# Replacements in an antibody Fv designed against a DUF3168 protein

The target was the DUF3168 domain-containing protein from *Motilimonas pumila*: MAFNIEAFLKDTNSDLNLDSISRIVSEYVPYAKVHFDEGCPPFIDKHIKVTVSETDFGEAGDWTADVLLESGELVNQCAKEALLADGSNRIDIKEIGMVQARVRVYFRSDDEQKYTNTMIDLMSFLESIPNAAVYDSNQNKFVE

The starting Fv, numbered sequentially along each chain: VH: QVQLQESGPGLVKPSQTLSLTCTVSAYSSRKGLLYNWIRQHPGKGLEWIGYIHHTGFTLYNPSLKSRVTISRDTSKNQFSLKLSSVTAADTAVYYCARMRRLHTLPSWGQGTTLTVSS VL: DIQMTQSPSSLSASVGDRVTITCRASQNIRYVDAWYQQKPGKVPKPLIYSGDFLFSGVPSRFSGSGSGTDFTLTISSLQPEDVATYFCHQDHRKARTFGAGTKLELK

All structures and binding changes here were computed, not measured.

## Step 1: VH Tyr51Ser

VH Tyr51, in CDR-H2, lay against target Thr116 and Ile120 and hydrogen-bonded to Asn117. Serine tended to worsen predicted binding, so the starting design remained the baseline. No reliable pose emerged, but serine was probably too short to replace the ring's contacts.

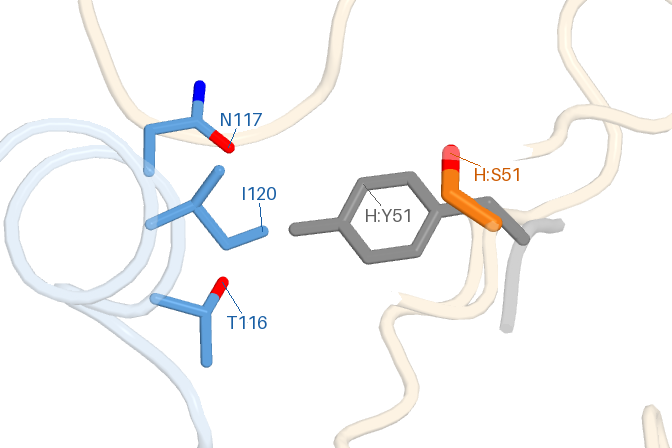
VH Tyr51Ser, with the old side chain gray, the new one orange, and target Thr116, Asn117 and Ile120 blue. These views use one predicted model apiece and draw its polar contacts as dashes; only those that persist from model to model count as bonds in the text.

## Step 2: VH Phe57Leu

VH Phe57, in CDR-H2, touched target Phe3, Ile120 and Met123. The leucine variant was predicted to bind less tightly than the baseline. Its placement was uncertain, though a smaller side chain may have covered this hydrophobic patch less well.

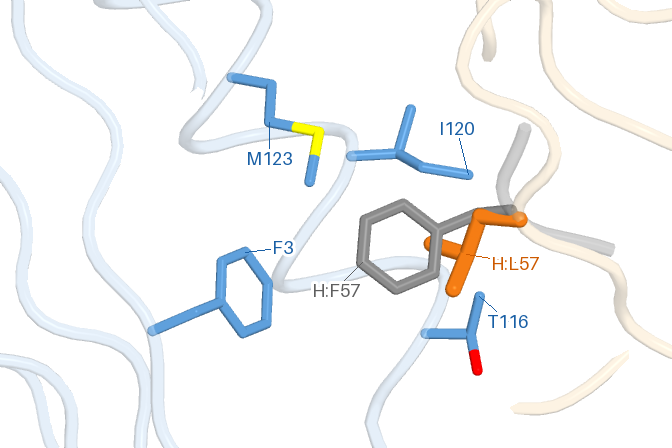
VH Phe57Leu beside target Phe3, Thr116, Ile120 and Met123.

## Step 3: VH Leu59Phe + VL Gln27Tyr

VH Leu59 (CDR-H2) rested on target Gln113 and Thr116, while VL Gln27 (CDR-L1) grazed target Asp56. This variant was expected to bind more weakly than the baseline. It had no dependable pose, and neither new ring could be singled out.

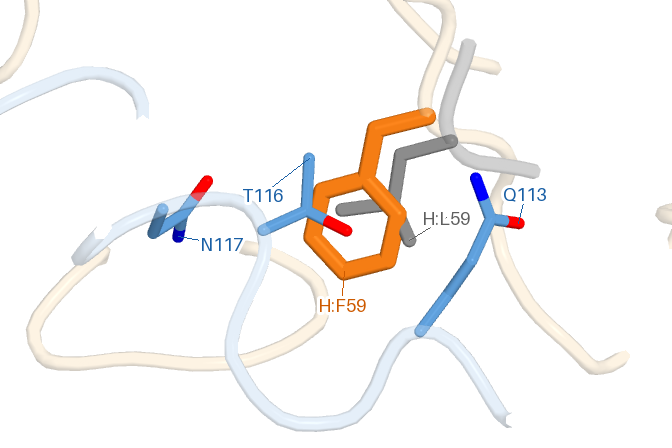
VH Leu59Phe near target Gln113, Thr116 and Asn117.

## Step 4: VH Leu59Ile + VL Arg93Lys

VH Leu59 changed again, now with VL Arg93 (CDR-L3), which contacted target Tyr31 and hydrogen-bonded through its backbone to target Asn117. Computed affinity came out far behind the baseline. Both replacements were conservative, and no trustworthy structure explained the loss.

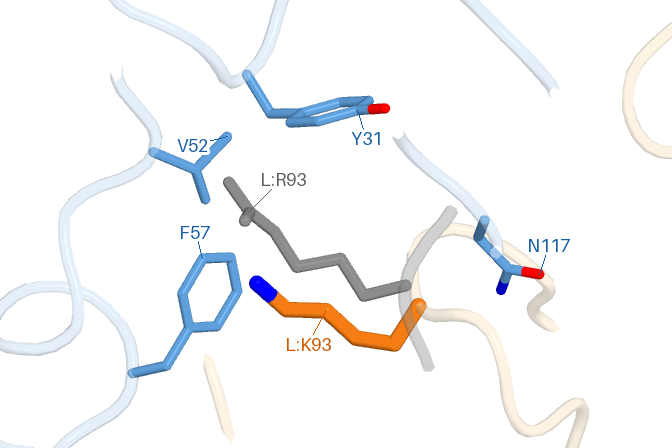
VL Arg93Lys laid onto the baseline pose, with target Tyr31, Val52, Phe57 and Asn117.

## Step 5: VH Gly56Leu + VL Arg93Leu

VH Gly56 (CDR-H2) had no lasting contact, while VL Arg93 met target Tyr31 and Asn117. Together the leucines improved predicted binding, and this variant became the baseline.

VH Leu56 brushed target Gln139. VL Leu93 kept the contact with target Tyr31 but lost the backbone bond. Added hydrophobic surface may have helped, though neither replacement was tested alone.

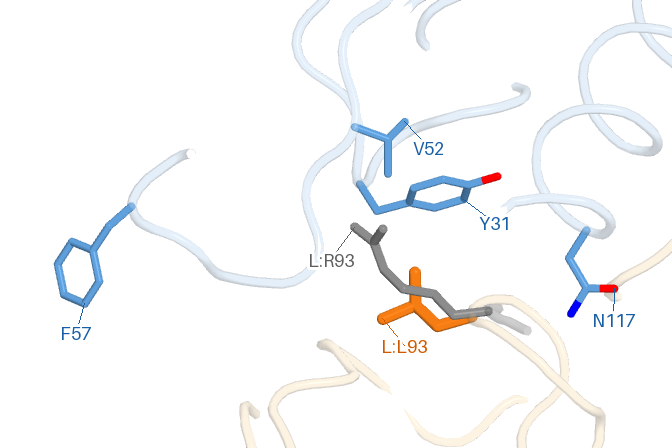
VL Arg93Leu beside target Tyr31, Val52, Phe57 and Asn117.

## Step 6: VH Thr55Asp

VH Thr55 (CDR-H2) leaned on target Met123, its backbone hydrogen-bonded to target Gln139. The aspartate variant was modelled as a weaker binder than the baseline. VH Asp55 held no steady contact, although VH Phe57 gained packing. A charge was probably unwelcome beside the nonpolar methionine.

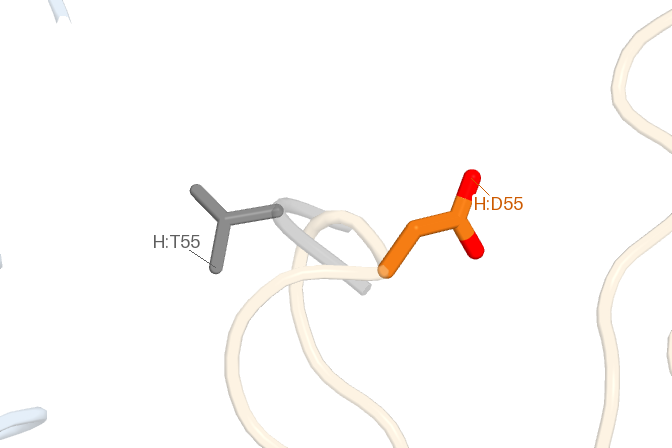
VH Thr55Asp, with the old binder laid onto the new pose and no target residue near enough to draw.

## Step 7: VH Leu59Phe

VH Leu59, still against target Gln113 and Thr116, was now replaced alone. The variant was expected to bind less tightly than the baseline. The ring kept both neighbours and reached target Asn117, so its contacts did not explain the loss.

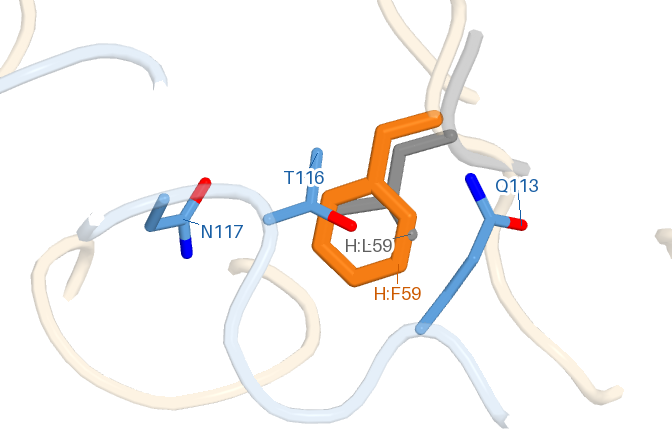
VH Leu59Phe with target Gln113, Thr116 and Asn117.

## Step 8: VH Thr55Ala

This replacement trimmed VH Thr55, the neighbour of target Met123 and Gln139. Predicted affinity fell behind the baseline. Alanine kept the backbone bond and touched target Val143, but, like aspartate, lost Met123. Threonine's fit against that methionine may therefore have mattered.

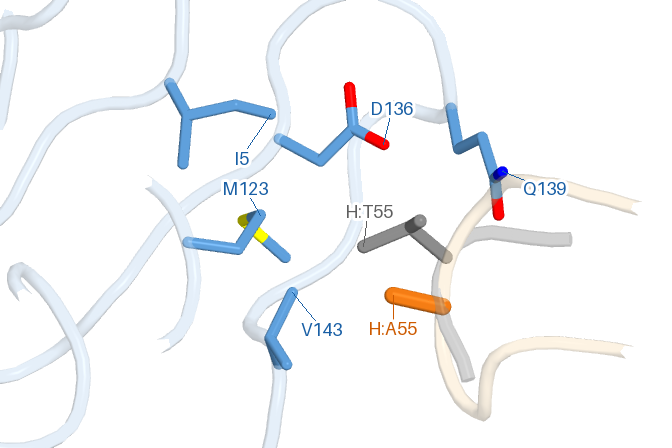
VH Thr55Ala among target Ile5, Met123, Asp136, Gln139 and Val143.

## Step 9: VH Leu34Thr

VH Leu34, in CDR-H1, only skimmed target Ile120. Threonine greatly improved predicted binding and was carried into the baseline.

VH Thr34 settled against Ile120, while VH Arg30 reached target Glu127 and VH Lys31 reached target Ile5 and Met123. Some CDR-H2 contacts were lost, including the bond from VH His54 to target Glu127. The shorter side chain plausibly let CDR-H1 sit closer.

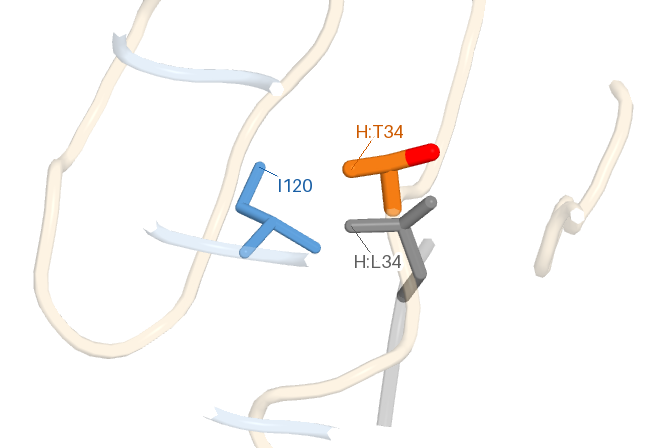
VH Leu34Thr beside target Ile120.

## Step 10: VH His103Arg

VH His103 (CDR-H3) had initially hydrogen-bonded to target Asp121 but now had no stable partner. The arginine variant was predicted to bind far less tightly than the baseline. Arginine found no partner either. The pose moved and VH Lys31 lost target Ile5, Met123 and Glu127, suggesting an indirect effect.

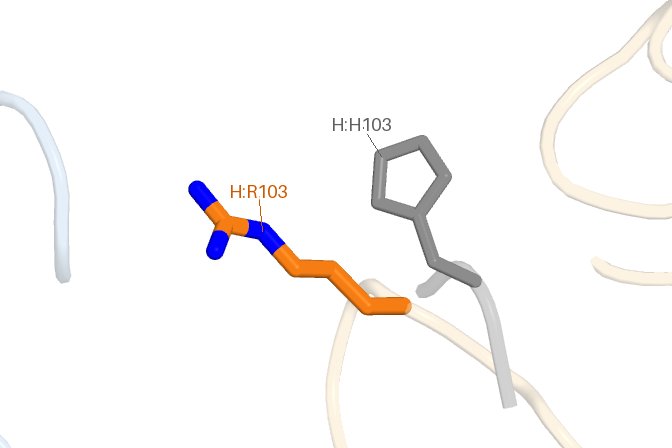
VH His103Arg, with the old binder laid onto the new pose and no target residue within drawing range.

## Step 11: VL His92Tyr

VL His92 (CDR-L3) sat against target Tyr31. The tyrosine variant was expected to bind more weakly than the baseline. That contact survived, but the binder shifted and VH Lys31 lost the same partners. Accommodating the larger ring may have disturbed the distant loop.

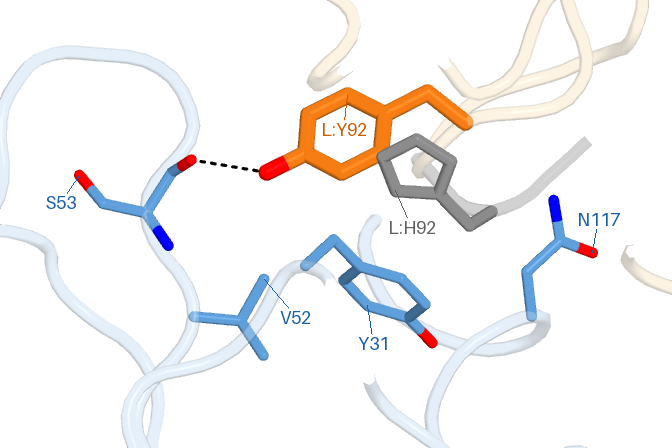
VL His92Tyr near target Tyr31, Val52, Ser53 and Asn117.

## Step 12: VH Thr58Ile + VL Asp91Asn

The backbone of VH Thr58 (CDR-H2) hydrogen-bonded to target Gln113, and VL Asp91 (CDR-L3) grazed target Asn117. Modelled affinity came out far below the baseline's.

VH Ile58 lost its bond, while VL Asn91 gained a backbone bond to Asn117. The pose shifted and VH Lys31 again lost contacts, a possible cause that could not be assigned to either replacement.

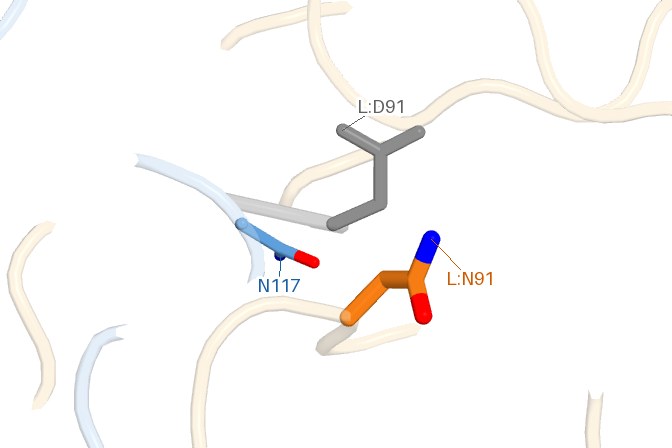
VL Asp91Asn beside target Asn117.

## Step 13: VL Asp91Asn + VL His92Tyr

VL Asp91 lightly touched target Asn117, and VL His92 met target Tyr31. Replacing both sharply worsened predicted binding against the baseline. VL Tyr92 kept its neighbour, VL Asn91 had no steady contact, and the pose moved. The loss exceeded that with tyrosine alone, suggesting that asparagine added harm.

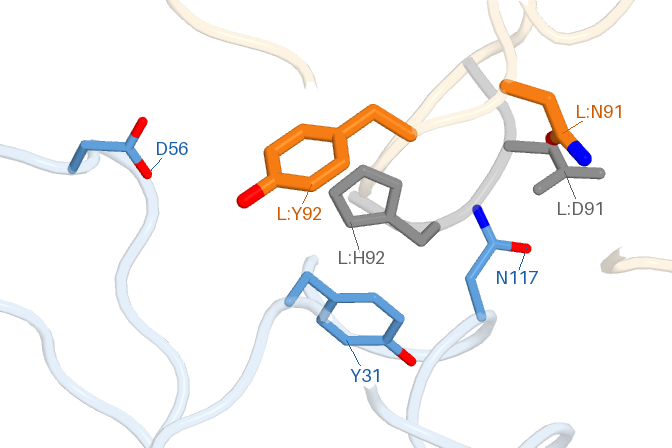
VL Asp91Asn + VL His92Tyr with target Tyr31, Asp56 and Asn117.

## Step 14: VH His53Tyr + VL Lys94Leu

VH His53 (CDR-H2) contacted target Ile120 and Met123. VL Lys94 (CDR-L3) formed a salt bridge with target Glu54 and backbone bonds with Lys114 and Asn117. The variant was computed to bind far less tightly than the baseline.

In a shifted pose, VH Tyr53 traded Met123 for a hydrogen bond to target Glu127, and VL Leu94 lost the salt bridge and the Lys114 bond. Either replacement could have been responsible.

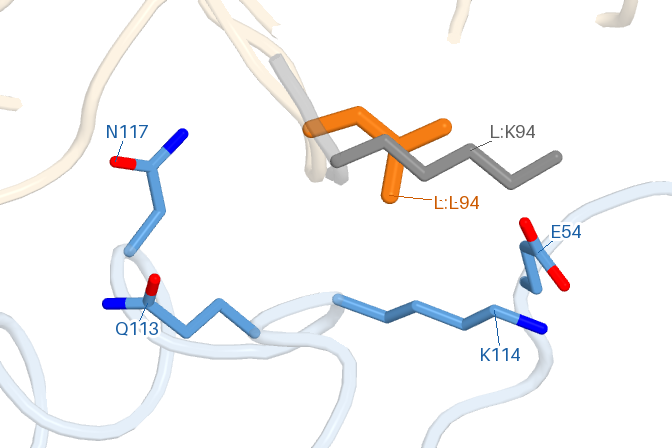
VL Lys94Leu among target Glu54, Gln113, Lys114 and Asn117.

## Step 15: VH His103Arg + VL Asp91Asn

VH His103 lacked a steady partner, and VL Asp91 just reached target Asn117. The variant was expected to bind much more weakly than the baseline.

Neither new residue gained contacts, while VH His53 lost target Met123 and VL Lys94 and Arg96 lost hydrogen bonds. Arginine alone had already been very costly, so asparagine's share was unclear.

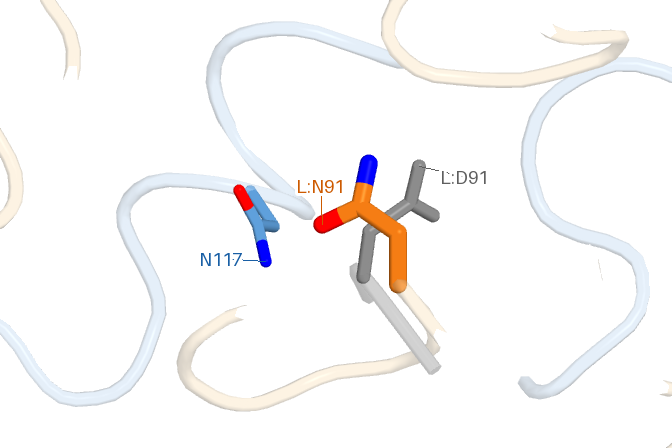
VL Asp91Asn near target Asn117.

## The best design: VH Leu34Thr + VH Gly56Leu + VL Arg93Leu

The baseline from step 9 was the best overall, predicted to bind far more tightly than the start, with a confidently modelled interface.

Its sequence: VH: QVQLQESGPGLVKPSQTLSLTCTVSAYSSRKGLTYNWIRQHPGKGLEWIGYIHHTLFTLYNPSLKSRVTISRDTSKNQFSLKLSSVTAADTAVYYCARMRRLHTLPSWGQGTTLTVSS VL: DIQMTQSPSSLSASVGDRVTITCRASQNIRYVDAWYQQKPGKVPKPLIYSGDFLFSGVPSRFSGSGSGTDFTLTISSLQPEDVATYFCHQDHLKARTFGAGTKLELK

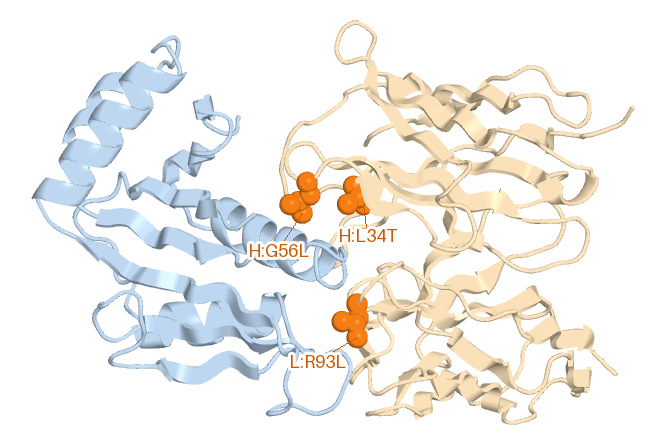
The final complex, with the target pale blue, the binder pale orange and the replaced side chains as orange spheres.

## What the predictions favored

The predictions favored nonpolar cover for the target helix bearing Thr116, Ile120 and Met123. In the final model this came from a compact VH Thr34, the rings of VH Tyr51 and His53, VH Thr55, and VH Leu56, which by then also reached target Phe3 and Met119. Phenylalanine was preferred to leucine at VH 57 in the starting design.

Around that patch, positive side chains met acidic ones: VH Lys31 with target Asp136, VH Arg101 with target Asp121, and VL Lys94 with target Glu54. Target Asn117 hydrogen-bonded with VH Tyr51, VL Arg96 and the VL Lys94 backbone. VL His92 rested on target Tyr31, and VL Leu93 on target Tyr115. Most of these roles were not tested singly.

The predictions disfavored serine at VH 51, aspartate or alanine at VH 55, bulkier aromatics at VH 59 or VL 92, arginine at VH 103, and every combination containing VL Asn91. They also argued against treating residues with little target contact as free to change, since replacing them could unsettle distant contacts, especially those of VH Lys31.